Designing a minibinder against a Micromonosporaceae MmcQ/YjbR family protein

The starting design is a 79-residue minibinder that rests its first and fourth helices against a MmcQ/YjbR family DNA-binding protein from Micromonosporaceae.

Target: MVTWDRVCDLVSVLPEVEQGISYGTPACKIRGKLFARLLEDGERIAIFTHEREALLAAAPQTYTVPAHYANYPMVVVALDTADPVELSELLTESWRIRAPKRLAATLPR

Starting design: DFIESLIKFLLKIASEEDRKELEEYVKKYKKGEISLEEFVKNALKKLIEKAYNAAQKNPSNYSKLQKRLIKKIYSKLKQ

Predicted structure:
Amino acid sequence: MVTWDRVCDLVSVLPEVEQGISYGTPACKIRGKLFARLLEDGERIAIFTHEREALLAAAPQTYTVPAHYANYPMVVVALDTADPVELSELLTESWRIRAPKRLAATLPR
Amino acid sequence: DFIESLIKFLLKIASEEDRKELEEYVKKYKKGEISLEEFVKNALKKLIEKAYNAAQKNPSNYSKLQKRLIKKIYSKLKQ
Repeated sequence: MVTWDRVCDLVSVLPEVEQGISYGTPACKIRGKLFARLLEDGERIAIFTHEREALLAAAPQTYTVPAHYANYPMVVVALDTADPVELSELLTESWRIRAPKRLAATLPR
Repeated sequence: DFIESLIKFLLKIASEEDRKELEEYVKKYKKGEISLEEFVKNALKKLIEKAYNAAQKNPSNYSKLQKRLIKKIYSKLKQ
């Protein structure tokens, strides 16, 4: 089972990650830009992704897109069914989307 | 919806030629001219298998996440 503490551990290897609060819940930021946020239920996170369609097809019990996010490159992840290795890859992608291009380029693929 | 999400995904990653073919199958499926079973068998399974094979042959063209997701979708449709 993945918790927010595990999310924090997974992102700790990424450059310049800032932890804080956004909209009353824990969040991870990169140079002031949100890239992961714990939702109010404490069970799901919101992240940025370019792979939304594939995620929905692969694991609809884990990945959802509420109507509020339909026009944003975002997905909601259920932590209790998330695979930690896959989530690490997703969090890295979310960080790359939000980070300055020069900084993102310093992270090996 | 799995089918709708898979259509959107395949339209994003397919070659120009494969995308045109998929669009024709989607039109027929939505008009009721072919069954869901025929659509899955002749279009969706074929294209996801092609993507799976391409990711194996040219892995540098895909992110780790993309390869993982293609494999998951391929496994779901194979069963």

Binder helix 1 lies along target His50 to Ala57. Helix 4 covers a nonpolar patch around target Ala54, Leu55 and Ala58 and reaches the acidic Asp83, Glu86 and Glu89. All structures and effects on binding here are computed, with an interface score standing in for experiment. Each candidate is compared with its parent, the best design so far, and only a superior candidate passes its edits on.

Binder Ser5 lies against target Leu56 and Ala57. What does S5K do?

Result: The candidate is level with the parent by the score. Lys5 touches only target Leu56, so its length and charge appear to add little.

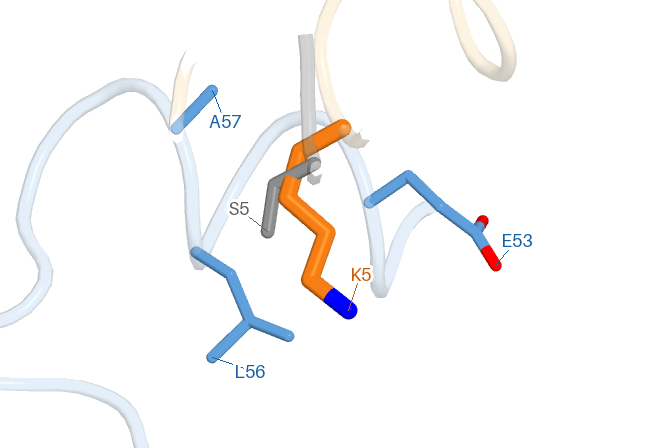
S5K beside target Glu53, Leu56 and Ala57, with the old side chain gray, the new one orange and target residues blue. Only one of the repeated predictions is pictured each time, with dashes for its possible hydrogen bonds; the discussion ignores those that don't recur across predictions.

Binder Lys8 touches target Glu53, and binder Ile73 covers target Ala54, Ala57 and Ala58. How does K8R+I73M fare?

Result: It is far inferior by the score. Arg8 keeps its contact, but Met73 and binder Lys76 both lose target Ala58. Methionine may fit the alanines poorly, though either edit could be responsible.

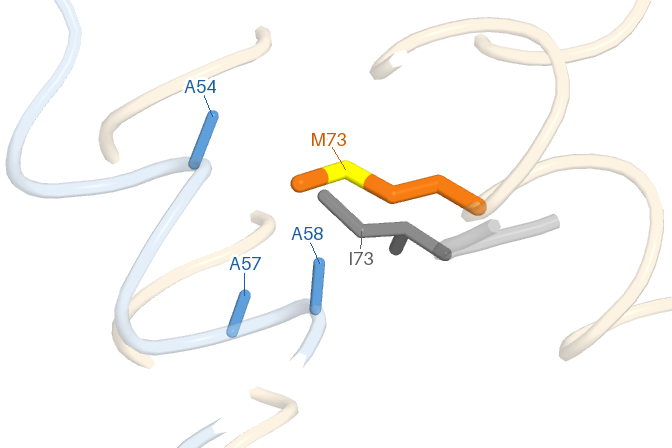
I73M with target Ala54, Ala57 and Ala58.

Binder Lys72 touches target Ala58 and forms a salt bridge with Glu86. What follows from K72R?

Result: The score is essentially unchanged. Arg72 keeps the bridge and leans on target Glu86 instead of Ala58, suggesting that either positive side chain serves.

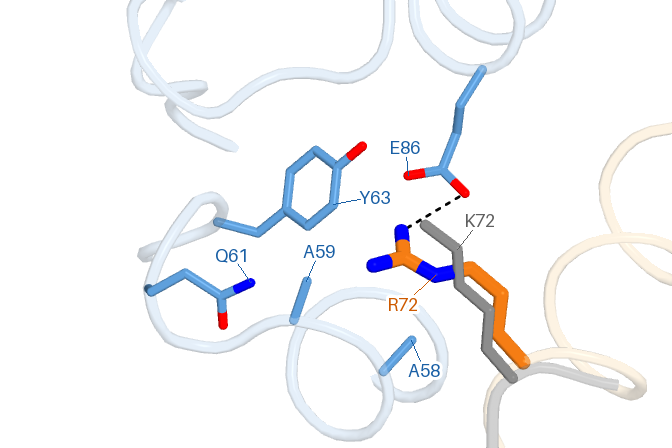
K72R with target Ala58 and Glu86 among its neighbors.

What if S5G removes the binder side chain that meets target Leu56 and Ala57?

Result: The candidate is far inferior by the score. Gly5 only grazes target Glu53 and Ala57. Lost packing and glycine's tendency to loosen helices probably both contribute.

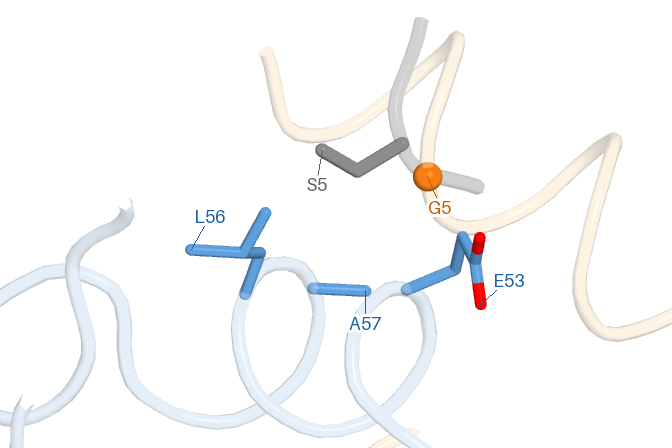
S5G near target Glu53, Leu56 and Ala57.

Binder Phe9 rests on target Glu53 and Ala54, while binder Arg68 bridges to target Asp83 and Glu89. How does F9E+R68K compare?

Result: By the score it is far inferior, and the binder cannot be placed reliably. Target Glu53 might repel Glu9, or lysine might span two acids less well, but the effects cannot be separated.

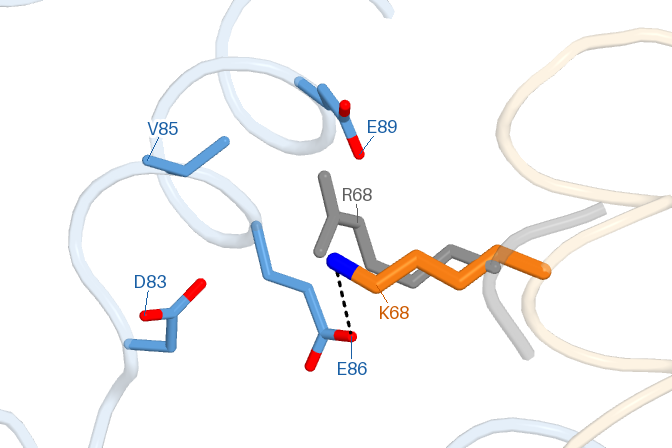
R68K with target Asp83, Val85, Glu86 and Glu89.

Binder Leu69 sits on target Ala54 and Leu55. What does L69M bring?

Result: It is inferior by the score. Met69 additionally reaches target Ala58 and Glu86, but binder Ile73 loses target Ala54 and binder Lys76 loses its packing on target Ala58. The longer side chain may crowd its neighbors.

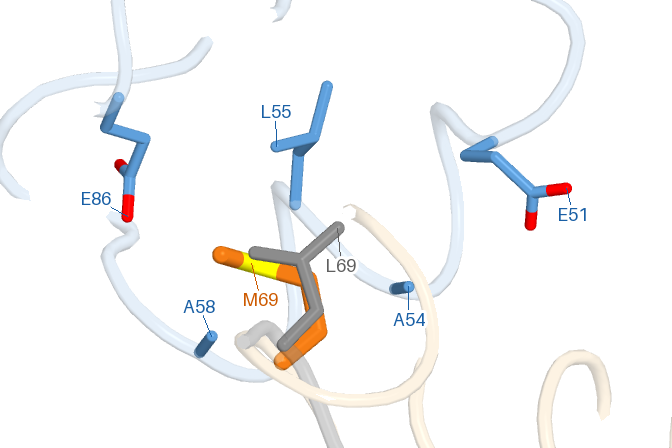
L69M among target Ala54, Leu55, Ala58 and Glu86.

Binder Lys64 just brushes target Glu89, and binder Leu65 contacts target Glu51, Glu89 and Leu90. What happens with K64E+L65V?

Result: The pair is far inferior by the score. Val65 retains those partners, while Glu64 puts a negative charge close to target Glu89. Repulsion is plausible, although the smaller valine may also cost something.

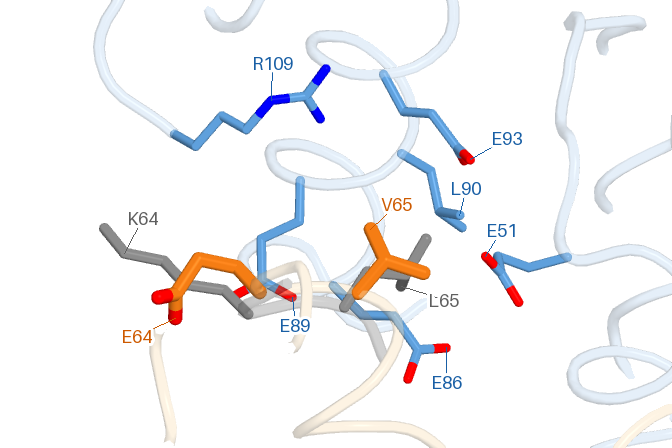
K64E+L65V with target Glu51, Glu89 and Leu90.

Binder Phe2 leans on target Ala57. How does F2Y turn out?

Result: It scores about the same as the parent. Tyr2 only skims target Leu56 and Ala57, while binder Leu6 picks up target Ala57, perhaps compensating.

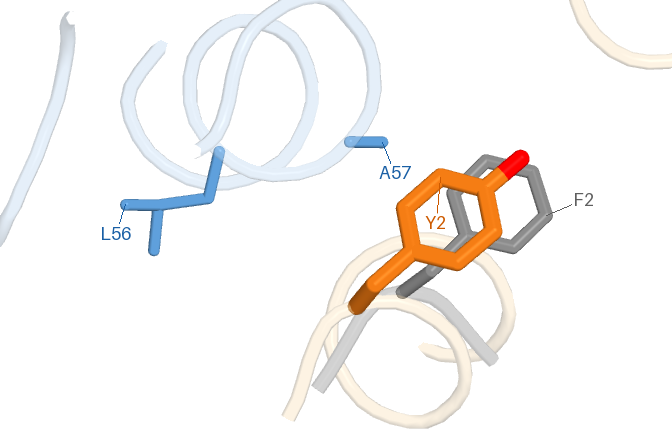
F2Y beside target Leu56 and Ala57.

Binder Leu65 meets target Glu51, Glu89 and Leu90, and binder Ile73 covers the target's alanines. What does L65K+I73Y do?

Result: It is far inferior by the score, with no dependable placement from which to read contacts. A charge near target Leu90 or a bulky ring over the alanines could each disrupt the fit.

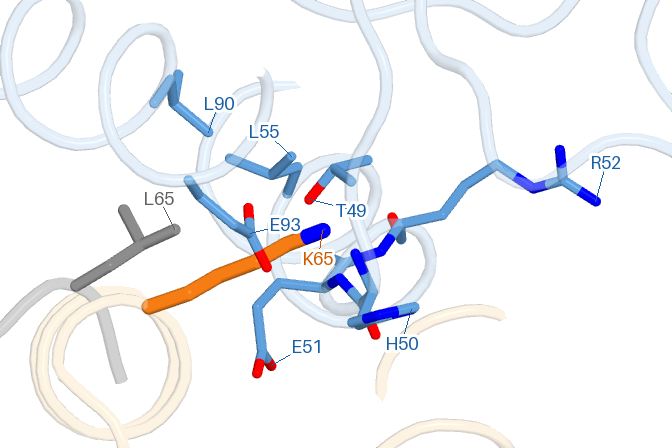
L65K, overlaid on the parent's pose, near target Glu51, Leu55, Leu90 and Glu93.

Binder Lys8 and Phe9 both touch target Glu53, and the phenylalanine also meets target Ala54. What about K8Y+F9I?

Result: This candidate is far inferior by the score, and its position on the target is uncertain. Losing a positive charge near an acid, or the flat ring at position 9, may be the cause.

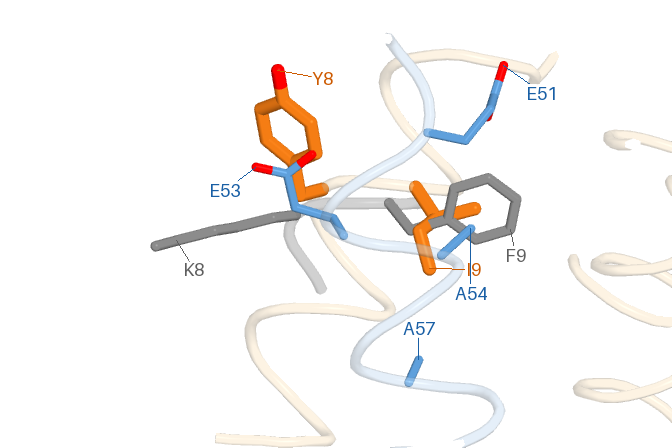
K8Y+F9I with target Glu51, Glu53, Ala54 and Ala57.

How does S5N, which gives the binder an amide where serine contacts target Leu56 and Ala57, compare?

Result: It is superior by the score and becomes the parent. Asn5 lies against target Glu53 and Leu56. Binder Phe9 leaves target Glu53, and binder Lys12 switches its salt bridge from that acid to target Glu51. Those shifts also accompany S5K, so the compact, neutral amide itself is the likelier source of the gain.

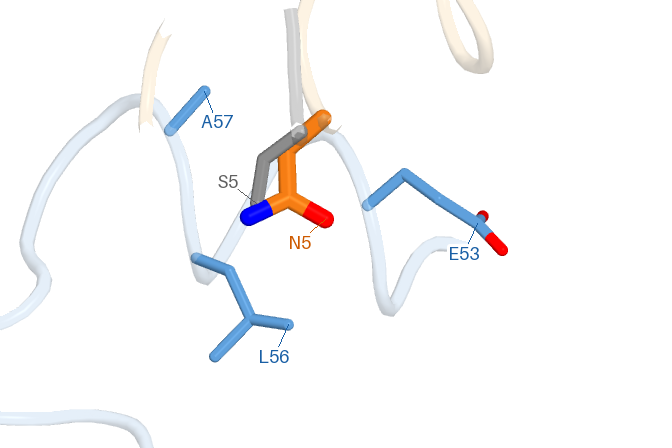
S5N beside target Glu53, Leu56 and Ala57.

In this parent, binder Leu65 touches target Glu51 and Leu90. What comes of L65Y?

Result: The candidate is far inferior by the score. Tyr65 adds target Glu86, but binder Phe2, Asn5 and Lys8 each lose a contact. The large ring may shift how the whole binder sits.

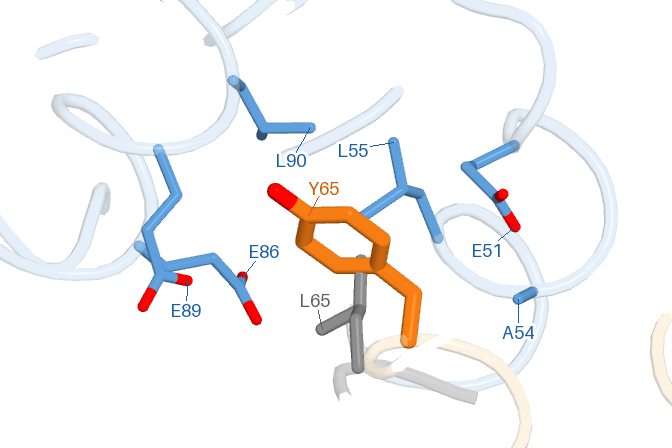
L65Y near target Glu51, Glu86 and Leu90, with the parent overlaid on the new pose.

Binder Asn5 contacts target Glu53 and Leu56. How does N5E fare?

Result: By the score, it is inferior. Glu5 touches target Leu56 and Ala57 but no longer Glu53, consistent with like charges avoiding each other.

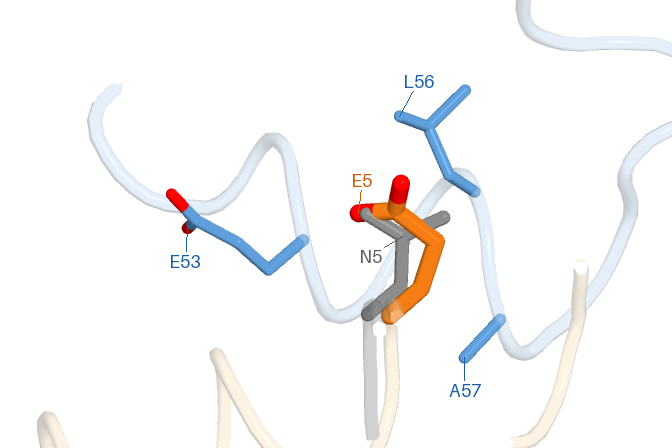
N5E with target Glu53, Leu56 and Ala57.

Binder Phe9 now rests only on target Ala54. What does F9Y change?

Result: Candidate and parent are about even by the score. Tyr9 keeps target Ala54 and adds Glu53, while binder Lys12 trades target Glu51 for Glu53. The hydroxyl seems tolerated, but the edit is not kept here.

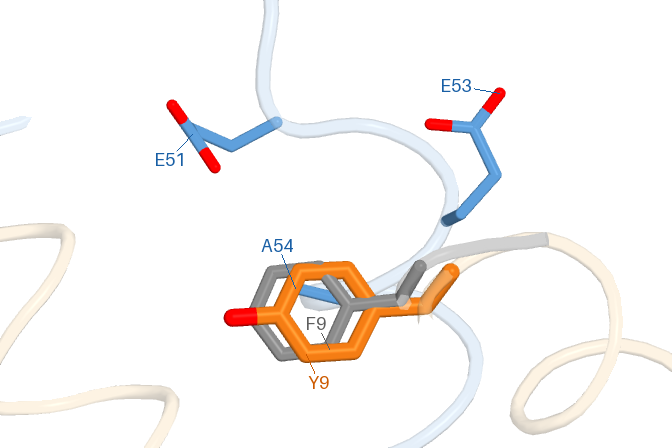
F9Y near target Glu51, Glu53 and Ala54.

With binder Lys8 against target Glu53 and binder Phe9 against target Ala54, what is the effect of K8E+F9N?

Result: It is far inferior by the score and yields no trustworthy arrangement of the complex. Adding an acid near target Glu53 and removing the aromatic ring are both possible causes.

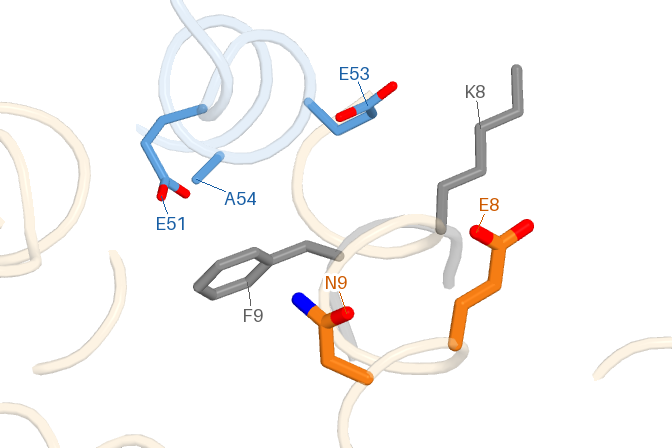
K8E+F9N, overlaid on the parent's pose, with target Glu51, Glu53 and Ala54.

Binder Phe9 touches target Ala54, while binder Lys12 hydrogen-bonds to the backbone of target His50 and bridges to Glu51. How does F9Y+K12R compare?

Result: The pair is superior by the score, and both edits join S5N in the parent. Tyr9 stays on target Ala54. Arg12 keeps the backbone bond and bridges to target Glu51 and Glu53 together, although binder Asn5 loses the latter. Since F9Y alone changes little, the gain points to arginine, at least alongside Tyr9. Its broad charged group probably suits the paired acids.

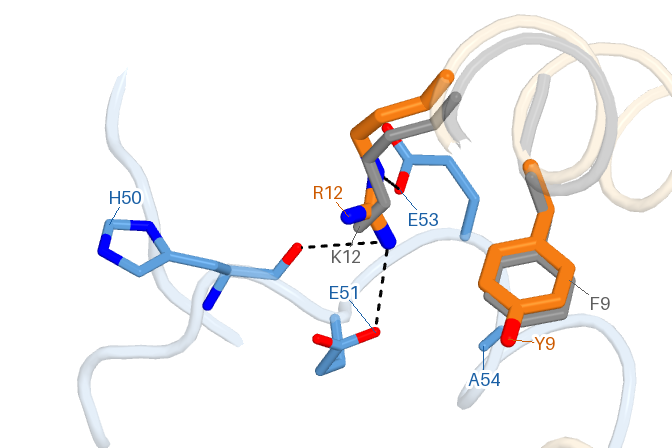
F9Y+K12R with target His50, Glu51, Glu53 and Ala54.

Binder Ser60, in a loop, has no lasting target contact, whereas binder Ile73 covers target Ala54, Ala57 and Ala58. What does S60G+I73T do?

Result: It is inferior by the score. Neither new residue holds a contact, and binder Lys72 and Lys76 stop resting on target Ala58. Smaller, polar threonine probably covers the patch poorly, though a more flexible loop could contribute.

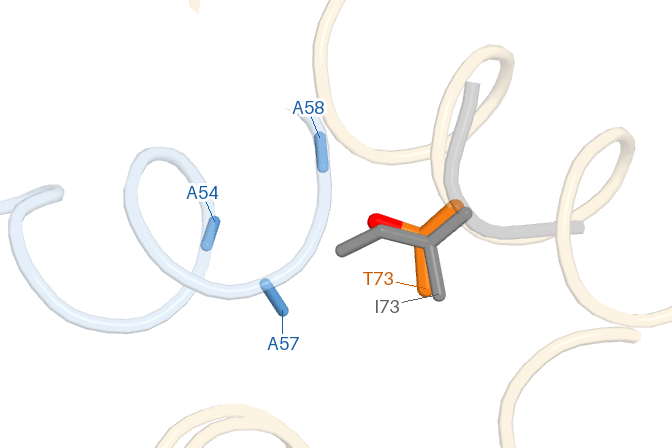
I73T opposite target Ala54, Ala57 and Ala58.

Binder Arg68 pairs with target Asp83 and Glu89 and lies along Val85 and Glu86. What follows from R68Q?

Result: The candidate is inferior by the score. Gln68 forms neither salt bridge and scarcely reaches target Val85, Glu86 and Glu89, suggesting that this site needs both length and positive charge.

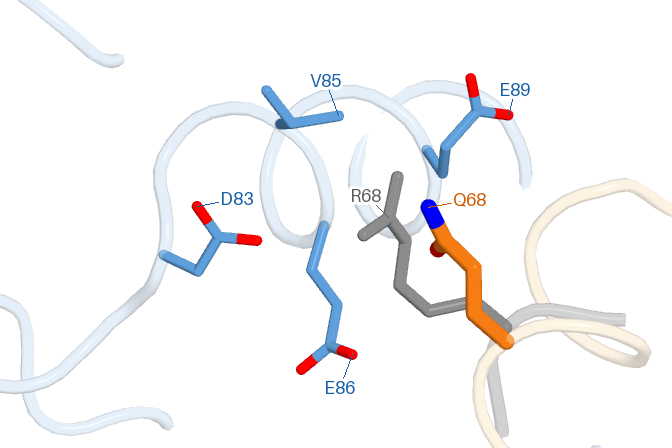
R68Q with target Asp83, Val85, Glu86 and Glu89.

Binder Ser15, in a loop, and Gln56, in helix 3, make no sustained contact with the target. How does S15N+Q56I fare?

Result: The score hardly moves, and the parent stays. Neither replacement engages the target, which likely explains the lack of effect.

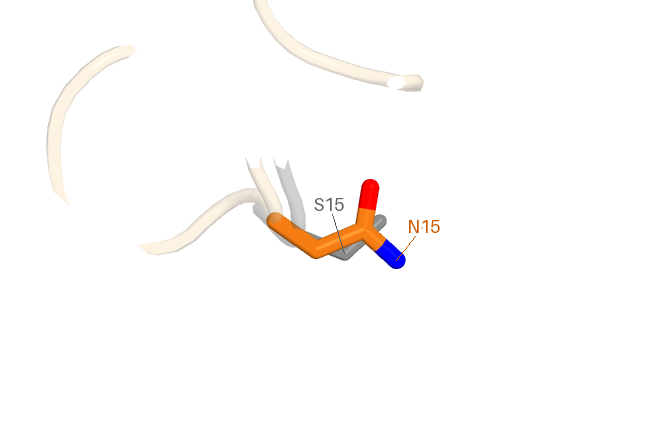
S15N, with no target residue near enough to draw.

The best design overall carries S5N+F9Y+K12R. It is far superior to the start by the score, and its interface is predicted with confidence.

Final design: DFIENLIKYLLRIASEEDRKELEEYVKKYKKGEISLEEFVKNALKKLIEKAYNAAQKNPSNYSKLQKRLIKKIYSKLKQ

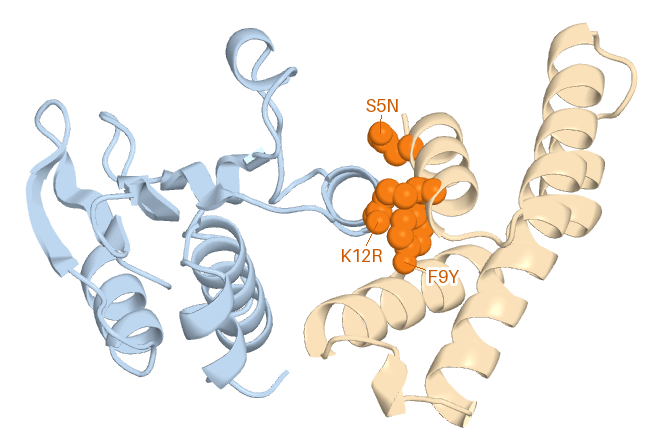
The final complex, with the target pale blue, the binder pale orange and the side chains changed by S5N+F9Y+K12R as orange spheres.

The predictions favor a binder that covers the target's alanine-rich patch closely and meets the surrounding acids with positive charges. On binder helix 1, that means a compact neutral amide at position 5, phenylalanine or tyrosine at 9, and arginine at 12 to engage target His50, Glu51 and Glu53, with Lys8 retained. On helix 4, they favor keeping the branched, nonpolar Leu65, Leu69 and Ile73, with arginine at 68 for target Asp83 and Glu89, and lysine or arginine at 72 for target Glu86.

For predicted binding, avoid glycine or glutamate at binder position 5, tyrosine at 65, methionine at 69 and glutamine at 68. Paired edits also warn, less conclusively, against losing the ring at 9, replacing Ile73, or setting new acids opposite the target's glutamates.